# Shaping an antibody against a nucleotidyl transferase domain protein

The starting design is an antibody Fv that sits on its target, a polymerase nucleotidyl transferase domain-containing protein, using loops from both chains. All structures and effects on binding described here are computed, and none has been measured.

Target sequence: MITQKQINEVVEVIVSKFKPEKIILFGSYASGTPTEESDLDLLVIKDSDVPSRLQNREVRKVTSGLKIPIDVIVKTKNDFEKYKDIVGTIIYPANKFGRVVYESR

Starting design: VH: QVQLVQSGAEVKKPGASVKVSCKASGYPFDFSAMHWVRQAPGQGLEWMGRIDIYKDRTKYAPRLQDRVTMTRDTSTSTVYMELSSLRSEDTAVYYCARFSFTPDDDYWGQGTTVTVSS VL: DVVMTQSPLSLPVTLGQPASISCKSSQSLEDDIYGNMLHWFQQRPGQSPRRLIYKGSERDSGVPDRFSGSGSGTDFTLKISRVEAEDVGVYYCMQLKHTPTTFGQGTRLEIK

Backbone model:
Amino acid sequence: MITQKQINEVVEVIVSKFKPEKIILFGSYASGTPTEESDLDLLVIKDSDVPSRLQNREVRKVTSGLKIPIDVIVKTKNDFEKYKDIVGTIIYPANKFGRVVYESR
Amino acid sequence: QVQLVQSGAEVKKPGASVKVSCKASGYPFDFSAMHWVRQAPGQGLEWMGRIDIYKDRTKYAPRLQDRVTMTRDTSTSTVYMELSSLRSEDTAVYYCARFSFTPDDDYWGQGTTVTVSS
Amino acid sequence: DVVMTQSPLSLPVTLGQPASISCKSSQSLEDDIYGNMLHWFQQRPGQSPRRLIYKGSERDSGVPDRFSGSGSGTDFTLKISRVEAEDVGVYYCMQLKHTPTTFGQGTRLEIK
Repeated sequence: MITQKQINEVVEVIVSKFKPEKIILFGSYASGTPTEESDLDLLVIKDSDVPSRLQNREVRKVTSGLKIPIDVIVKTKNDFEKYKDIVGTIIYPANKFGRVVYESR
Repeated sequence: QVQLVQSGAEVKKPGASVKVSCKASGYPFDFSAMHWVRQAPGQGLEWMGRIDIYKDRTKYAPRLQDRVTMTRDTSTSTVYMELSSLRSEDTAVYYCARFSFTPDDDYWGQGTTVTVSS
Repeated sequence: DVVMTQSPLSLPVTLGQPASISCKSSQSLEDDIYGNMLHWFQQRPGQSPRRLIYKGSERDSGVPDRFSGSGSGTDFTLKISRVEAEDVGVYYCMQLKHTPTTFGQGTRLEIK
């Protein structure tokens, strides 16, 4: 099982190296149904013109040393605001049923 | 209202397969795990496996892993459990269930009786 | 596999008297995020199981306060302060910390 200390470490690494606006925990750890095999599912919201695919690779690189099973999806702030109330992308259920674990002040 | 509604009772012969459905409503289907649990007559509960709906990832009880398959259809909010090469000891009531670590998050289907007889 | 051992397996009780059911796991069920990853279920005759207690000690809404859970780690107890006729059924503990998920054998509660 992934521990709270490990979750905090992942969030800290992403925040320090990537400087996102928001991180939302979703999936089994947010829904309260985690198992030994569960990944840590994170939606990372970063205001950027860089394509999300390239940002996904960067976040995976910065977290790879932690040896924690992480599934990261990066979305721009514009895409998050556009789709957070519209069914059809991962953004909707993450916003509706996820747990905010970091938000820039 | 959260509901798990299962398909109806089945009578099967040894060697056949059975596929039981479990339709979920009233909660965020995509981000939950669904468990399957069976109970032979007069016996206790036996965990068969689970499916992580979002990841489409399964884990099966080692005793059953060669014969059980769990799938999901997110468009209909339905999970399926298929058990092949049926034997008389597979006669049981089969439940789909969700149980989390949050308050009041405990949901079970009504159960599906599968009878395997020659 | 984590073995969940319940005792007693058969529990005849006089109406209005207390009942106590023990559940012991072969490994610790303690988790730093979710606490004790153990639930207690009641199965009345002819019905699906129903959760009474989650995380070892927390009661769901609608569960009468005569039901309580206690314990941690490997040793857990379900108590009924005064047994009522509607309490007849089989009680199971279940652990969700380790894969595969495993149940206790069940404790059949009956009225004398």

Antibody residues carry the prefix H: (heavy chain) or L: (light chain), and residues without a prefix belong to the target. Numbering runs sequentially along each chain rather than following an antibody scheme.

CDR-H1 lies against a hydrophobic patch that includes Phe26, Ile90, Pro93 and Phe97, while CDR-H2 faces the acidic Glu37, Asp39, Asp41 and Asp71. CDR-H3 meets the backbone of Gly32, and CDR-L3 reaches Glu36 and Glu37 further along the same target loop. CDR-L1 covers the target's N-terminus, Tyr29 and Pro34. Each variant is made from, and compared with, the best design so far, called the working design.

## L:p.Thr99Tyr

What happens when a small polar residue in CDR-L3 becomes aromatic?

L:p.Thr99Tyr is predicted to impair binding and is set aside. L:Thr99 hydrogen bonds to Glu36 and Glu37 and rests against the latter. The variant yields no reliable pose, so its contacts are unknown. Tyrosine still has a hydroxyl, but may hold it too far out to serve the same partners.

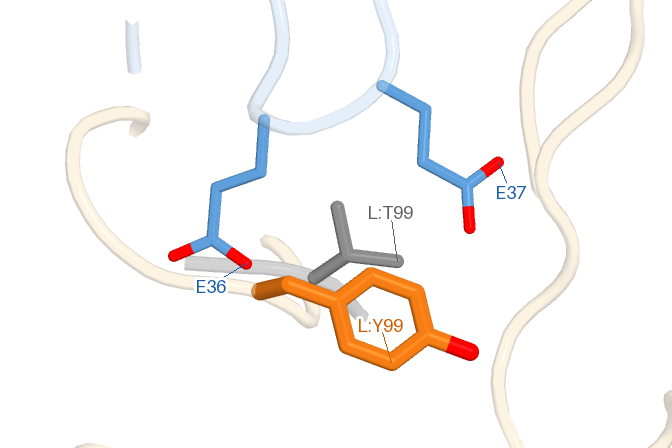
L:p.Thr99Tyr beside Glu36 and Glu37, with the old side chain in gray, the new one in orange and target residues in blue. In every panel, a dashed line is a polar contact in that particular model; the discussion ignores those that don't recur across predictions.

## H:p.Lys55Ala

How does trimming a CDR-H2 lysine to alanine affect the design?

The prediction for H:p.Lys55Ala is impaired binding, so lysine stays. H:Lys55 forms salt bridges with Asp39, Asp41 and Asp71. The variant cannot be placed with confidence, but a methyl group offers these clustered carboxylates no countercharge, which probably explains the loss.

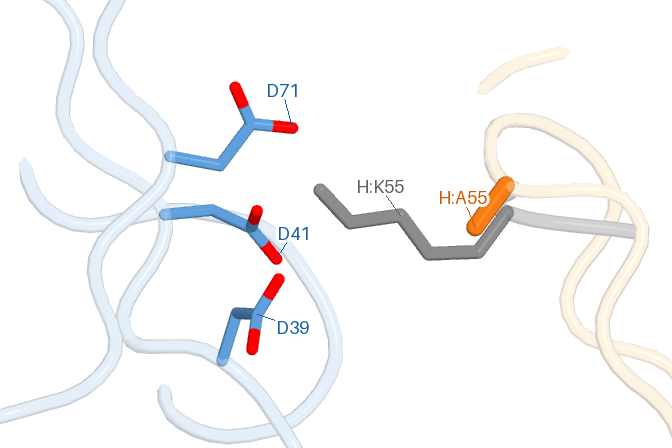
H:p.Lys55Ala with the target's Asp39, Asp41 and Asp71.

## H:p.Arg57Lys

Can one positive residue stand in for another in CDR-H2?

H:p.Arg57Lys is predicted to impair binding, and the starting design stands. H:Arg57 pairs with Asp39 and hydrogen bonds to the backbone of Glu37. Its broad guanidinium group may bridge both in a way lysine's single amine cannot, although the variant's structure is too uncertain to confirm this.

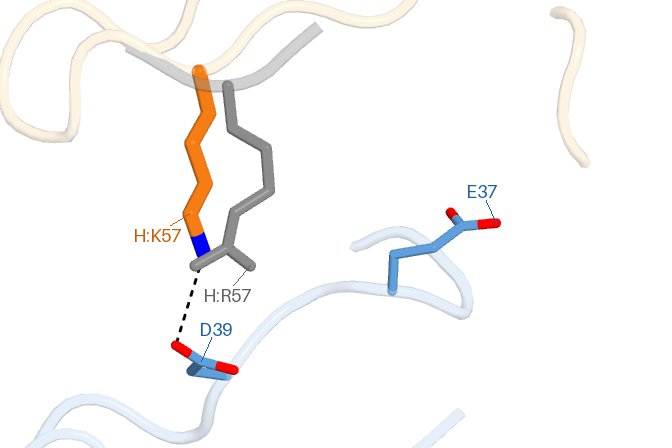
H:p.Arg57Lys near the target's Glu37 and Asp39.

## H:p.Ala33Val

What does a branched side chain do in place of a CDR-H1 alanine?

H:p.Ala33Val is predicted to improve binding greatly, and the variant becomes the working design. Whereas alanine only grazes Thr33, valine packs against Thr33 and Thr35, and its backbone hydrogen bonds to Thr33. Elsewhere, H:Phe31 reaches Ala94 and H:Arg98 bonds to the Ser31 backbone, though L:Thr99 loses its hydrogen bond to Glu37. The added methyl groups appear to fill a gap beside the threonines and help seat the heavy chain.

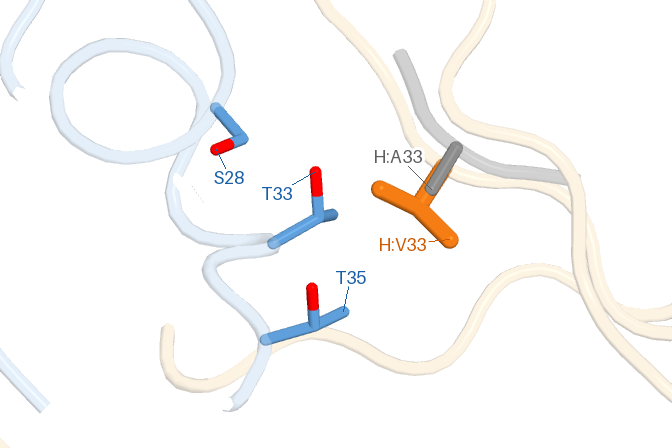
H:p.Ala33Val among the target's Ser28, Thr33 and Thr35.

## L:p.Tyr34Trp

How does a larger aromatic ring fare in CDR-L1?

Binding is predicted to improve with L:p.Tyr34Trp, which is carried forward. Tyrosine lies against Met1, Tyr29 and Pro34 and hydrogen bonds to the Tyr29 backbone. Tryptophan gives up that bond and the Met1 contact, but keeps its packing against Tyr29 and Pro34 and adds Gly32. Glycine leaves the backbone exposed, and covering it with a broad indole may outweigh what is lost.

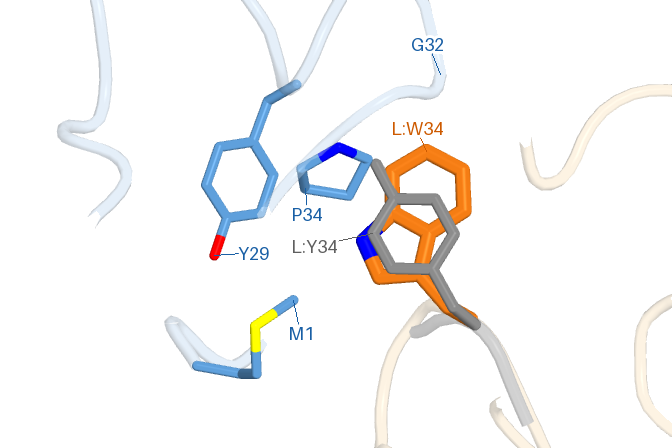
L:p.Tyr34Trp with the target's Met1, Tyr29, Gly32 and Pro34.

## H:p.Phe99Tyr

Does adding a hydroxyl to a CDR-H3 phenylalanine matter?

H:p.Phe99Tyr is predicted to impair binding and is dropped. Phenylalanine only brushes Gly32 and Thr33, and tyrosine only Thr33. The clearer changes are next door: H:Arg98 stops packing against Thr33, and H:Ser100 trades its hydrogen bond to the Gly32 backbone for simple packing. The hydroxyl may therefore act indirectly, by shifting the loop.

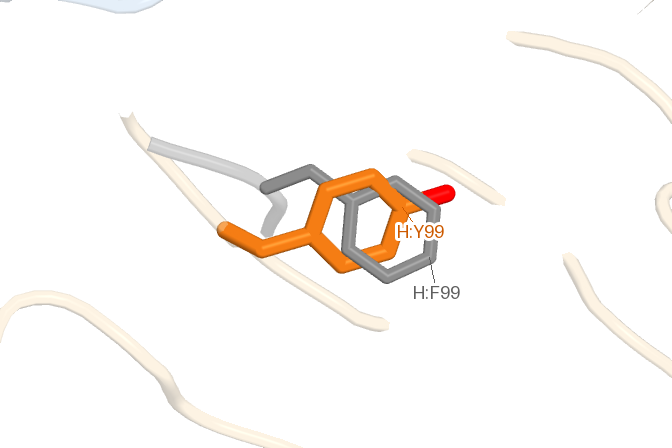
H:p.Phe99Tyr, with no target residue close enough to be drawn.

## L:p.Ile33Asn

What if a hydrophobic CDR-L1 residue turns polar?

With L:p.Ile33Asn, predicted binding is impaired, so isoleucine remains. In the working design it contacts Thr3, Gln4 and Ile7, of which asparagine keeps only Thr3. L:Asp31 also loses Met1 and L:Asp32 lets go of Thr3 and Gln4, although L:Trp34 gains Met1. The nonpolar side chain seems to hold this loop against the start of the target's first helix.

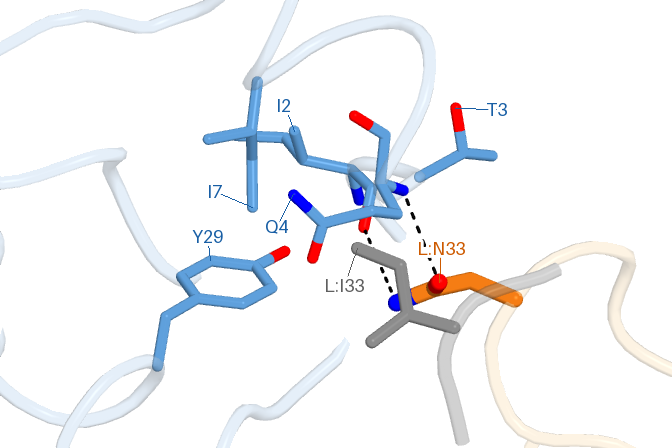
L:p.Ile33Asn with the target's Ile2, Thr3, Gln4, Ile7 and Tyr29.

## H:p.Phe101Trp

What comes of enlarging an aromatic residue in CDR-H3?

H:p.Phe101Trp is predicted to impair binding severely and is not kept. Both residues make a backbone-to-backbone hydrogen bond with Gly32 and lean on Pro34, and tryptophan adds a bond to the Pro34 backbone. However, L:Trp34 exchanges Gly32 for Met1, L:Asp31 loses Met1, and L:Asp32 loses its bond to Gln4. The larger ring plausibly crowds CDR-L1, costing more than the new bond returns.

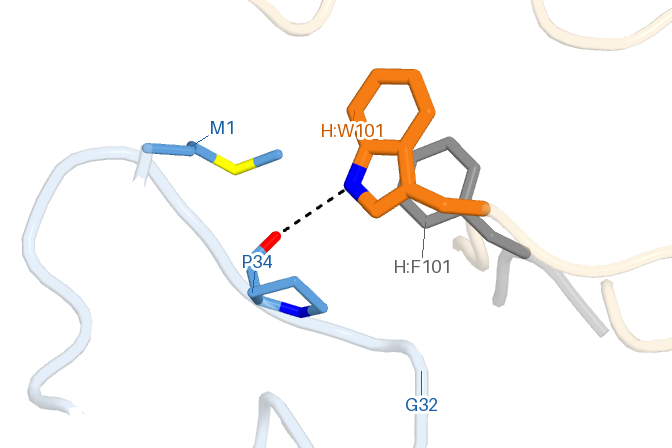
H:p.Phe101Trp beside the target's Met1, Gly32 and Pro34.

## H:p.Thr102Asn

How does an amide compare with a hydroxyl at the next CDR-H3 position?

H:p.Thr102Asn is predicted to improve binding and joins the working design. Threonine scarcely reaches Gly32, whereas asparagine hydrogen bonds to the backbone of Ser31. Its polar group extends further from the main chain, which probably brings this partner within range without much added bulk.

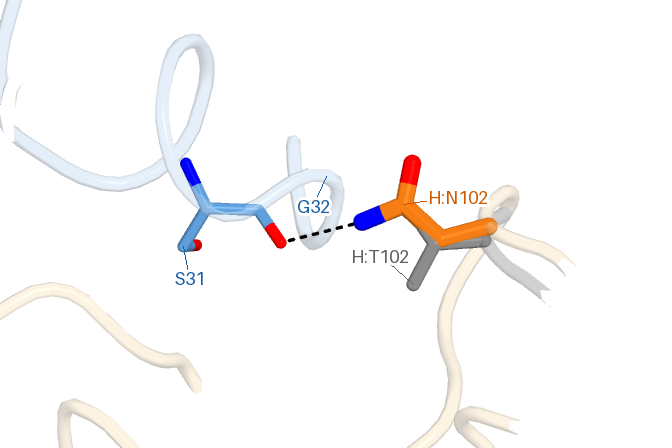
H:p.Thr102Asn next to the target's Ser31 and Gly32.

## H:p.Ser100His

What follows when a CDR-H3 serine becomes histidine?

A large impairment of binding is predicted for H:p.Ser100His, so serine is retained. H:Ser100 hydrogen bonds to the Gly32 backbone. Histidine instead presses against Thr33, while H:Arg98 loses both its Thr33 contact and its bond to Ser31. The ring appears too large for this spot, giving up serine's bond and displacing a neighbour as well.

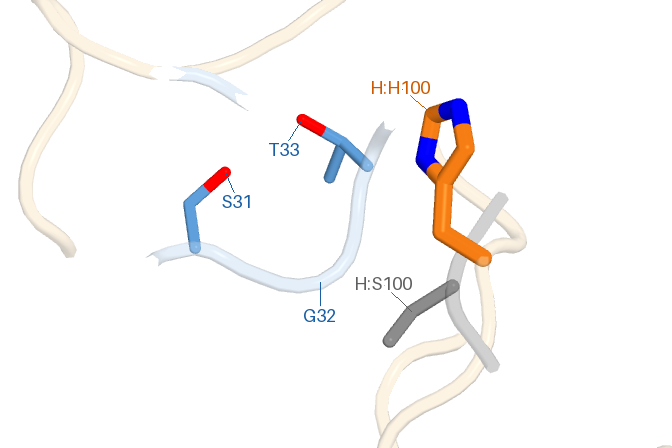
H:p.Ser100His with the target's Ser31, Gly32 and Thr33.

## L:p.Asp31Leu

What is the effect of exchanging a CDR-L1 acid for leucine?

L:p.Asp31Leu is predicted to impair binding and goes no further. Aspartate touches Met1, and leucine touches both Met1 and Thr3. Yet L:Ile33 loses Thr3, L:Asp32 loses its bond to the Gln4 backbone, and H:Arg57 no longer packs against Glu37. Leucine seems to gain its contact at its neighbours' expense.

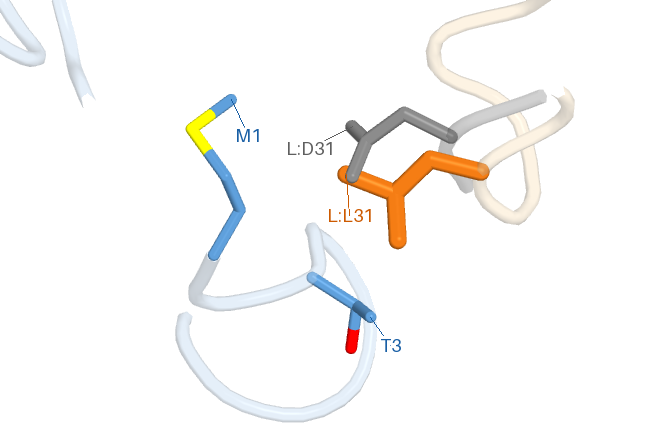
L:p.Asp31Leu near the target's Met1 and Thr3.

## H:p.Val33His

How does histidine compare with the valine now in CDR-H1?

Modelled binding is impaired by H:p.Val33His, and valine stays. Histidine still packs against Thr35 and hydrogen bonds to the Thr33 backbone, but lacks valine's packing against Thr33. H:Ser32 gains contact with Thr33 and L:Thr99 with Glu37, while H:Arg98 and H:Arg57 lose their respective packing against those residues. Together with the alanine result, this suggests a space best filled by a compact, branched, nonpolar group.

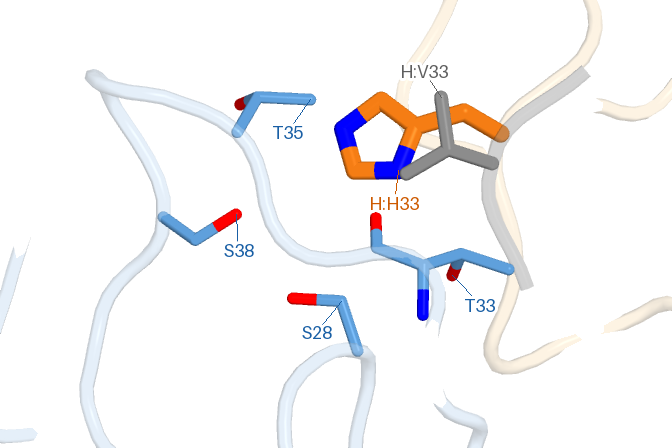
H:p.Val33His among the target's Ser28, Thr33, Thr35 and Ser38.

## L:p.Trp34Tyr

What happens if tyrosine returns to CDR-L1 in the current working design?

The reversal, L:p.Trp34Tyr, is predicted to impair binding, so tryptophan is kept. Tyrosine retains Tyr29 and Pro34 and recovers Met1, but loses Gly32, and its earlier hydrogen bond to Tyr29 does not reappear. This supports the idea that the wider ring suits the surface around Gly32.

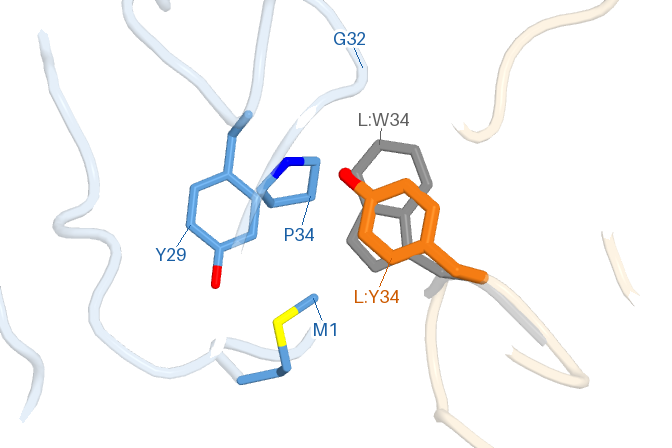
L:p.Trp34Tyr beside the target's Met1, Tyr29, Gly32 and Pro34.

## H:p.Phe99Leu

Does H:Phe99 in CDR-H3 need its ring?

H:p.Phe99Leu is predicted to leave binding about the same, and the working design is unchanged. Phenylalanine skims Gly32 and Thr33, and leucine skims Thr33 alone. Since leucine is tolerated and tyrosine fares worse, nonpolar character may matter more here than aromaticity.

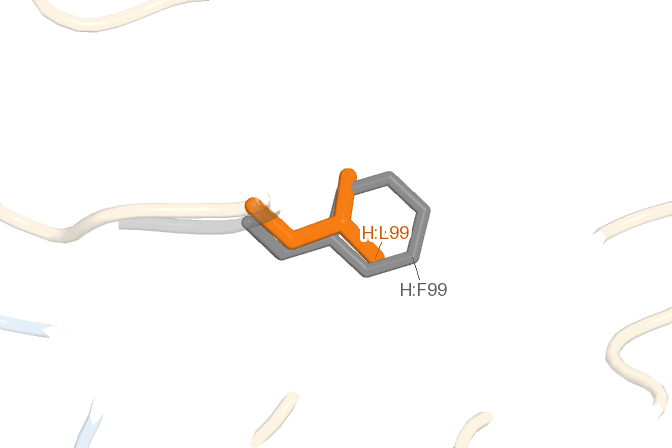
H:p.Phe99Leu, with no target residue near enough to appear.

## H:p.Lys59Arg

What changes when arginine replaces a CDR-H2 lysine?

Predicted binding is essentially unchanged by H:p.Lys59Arg, and the mutation is not adopted. Both side chains rest against Glu37. Each is long and positively charged, which probably makes them equally suitable beside this acid.

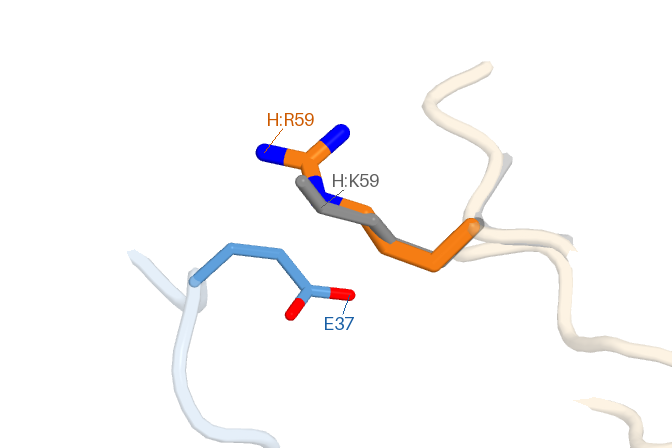
H:p.Lys59Arg alongside the target's Glu37.

## L:p.Leu96Glu

How does the design respond to a new negative charge in CDR-L3?

L:p.Leu96Glu is predicted to impair binding and is discarded. Neither residue makes lasting contact with the target, so direct contacts do not explain the result. In CDR-H3, H:Arg98 loses Thr33 and H:Ser100 swaps its Gly32 hydrogen bond for packing, hinting that the charge disturbs the antibody's own loop arrangement.

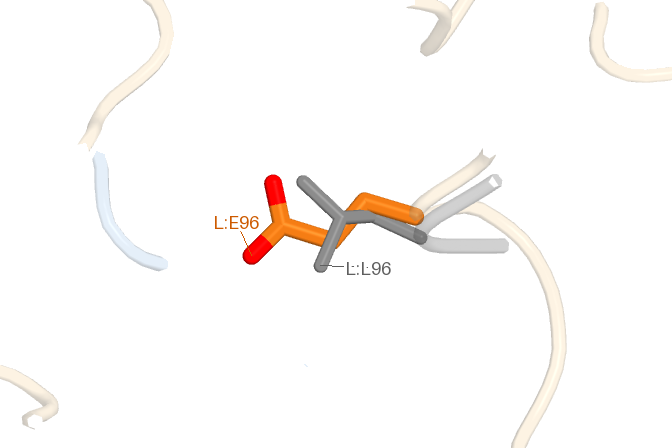
L:p.Leu96Glu, with no target residue within drawing distance.

## H:p.Phe31Arg

What does arginine do in place of a CDR-H1 phenylalanine?

Impaired binding is the prediction for H:p.Phe31Arg, so phenylalanine remains. H:Phe31 nestles against Phe26, Gly27, Ile90, Pro93, Ala94 and Phe97, with backbone hydrogen bonds to Ser28 and Ser31. Arginine keeps only Pro93 and the Ser31 bond. H:Tyr54 and H:Arg98 also lose packing, and H:Ser100 touches Gly32 without bonding to it. A flexible, charged side chain is probably a poor match for this hydrophobic patch.

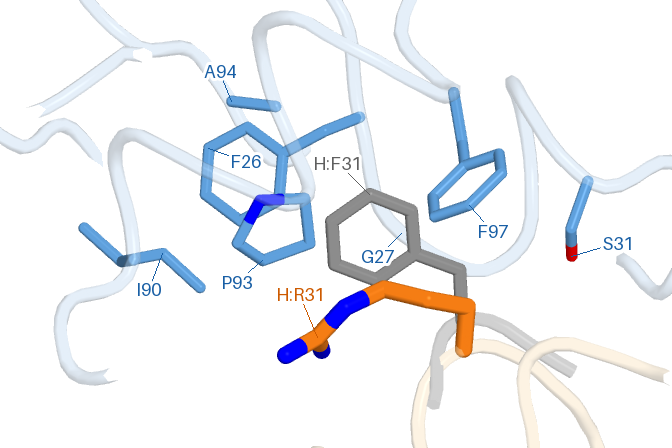
H:p.Phe31Arg with the target's Phe26, Gly27, Ser31, Ile90, Pro93, Ala94 and Phe97.

## H:p.Asp52Tyr

What results from replacing a CDR-H2 aspartate with tyrosine?

H:p.Asp52Tyr is predicted to impair binding and is left out. Aspartate makes only glancing contact with Ser28 and Ser38, while tyrosine hydrogen bonds to Asp41. At the same time, H:Tyr54 loses Asp41, H:Phe31 loses Phe97, and the packing of H:Lys55 moves from Asp39 to Asp71. The added bulk may unsettle residues that are already well placed.

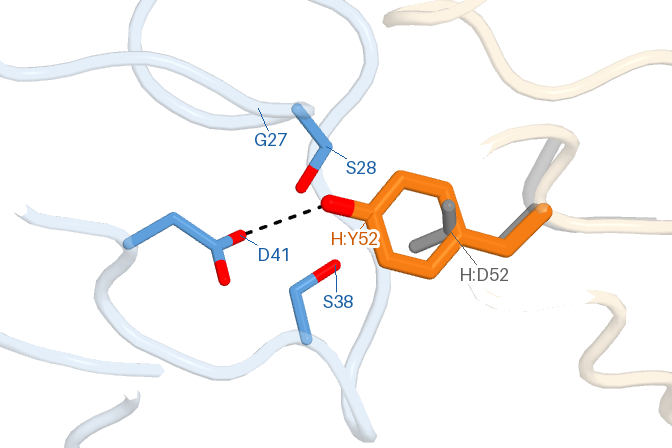
H:p.Asp52Tyr near the target's Gly27, Ser28, Ser38 and Asp41.

## H:p.Ala33Val + H:p.Thr102Asn + L:p.Tyr34Trp

Which design comes out best?

The working design carrying H:p.Ala33Val + H:p.Thr102Asn + L:p.Tyr34Trp leads overall. It is predicted to bind far better than the starting design, and its interface is modelled with confidence.

Final design: VH: QVQLVQSGAEVKKPGASVKVSCKASGYPFDFSVMHWVRQAPGQGLEWMGRIDIYKDRTKYAPRLQDRVTMTRDTSTSTVYMELSSLRSEDTAVYYCARFSFNPDDDYWGQGTTVTVSS VL: DVVMTQSPLSLPVTLGQPASISCKSSQSLEDDIWGNMLHWFQQRPGQSPRRLIYKGSERDSGVPDRFSGSGSGTDFTLKISRVEAEDVGVYYCMQLKHTPTTFGQGTRLEIK

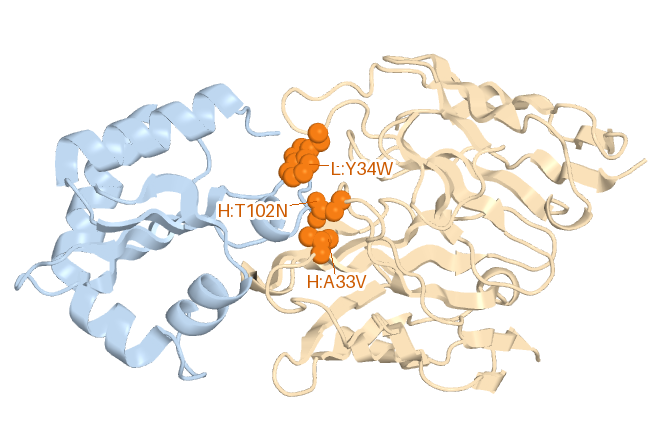
The whole final complex, with the target in pale blue, the antibody in pale orange and side chains that differ from the start as orange spheres.

What does this target want from a binder?

The predictions favor a close fit along the stretch from Ser31 to Thr35. That means compact, branched H:Val33 against the threonines, broad L:Trp34 over Gly32 and Pro34, and H:Phe101 beside Pro34. Small polar side chains, as in H:Ser100 and H:Asn102, join H:Arg98 in bonding to the exposed backbone.

Around this core, they favor aromatic H:Phe31 on the hydrophobic patch, positive H:Lys55 and H:Arg57 at the aspartates, small polar L:Thr99 at Glu36, and nonpolar L:Ile33 near the N-terminus. There is some latitude at H:Lys59, which accepts arginine, and at H:Phe99, which accepts leucine.

They disfavor removing the charge that faces the aspartates, making the hydrophobic positions polar, and adding bulk at H:Ser100, H:Phe101 or H:Asp52. A new contact is best judged together with its surroundings, since several variants gain one, cost their neighbours others, and are predicted to bind less well.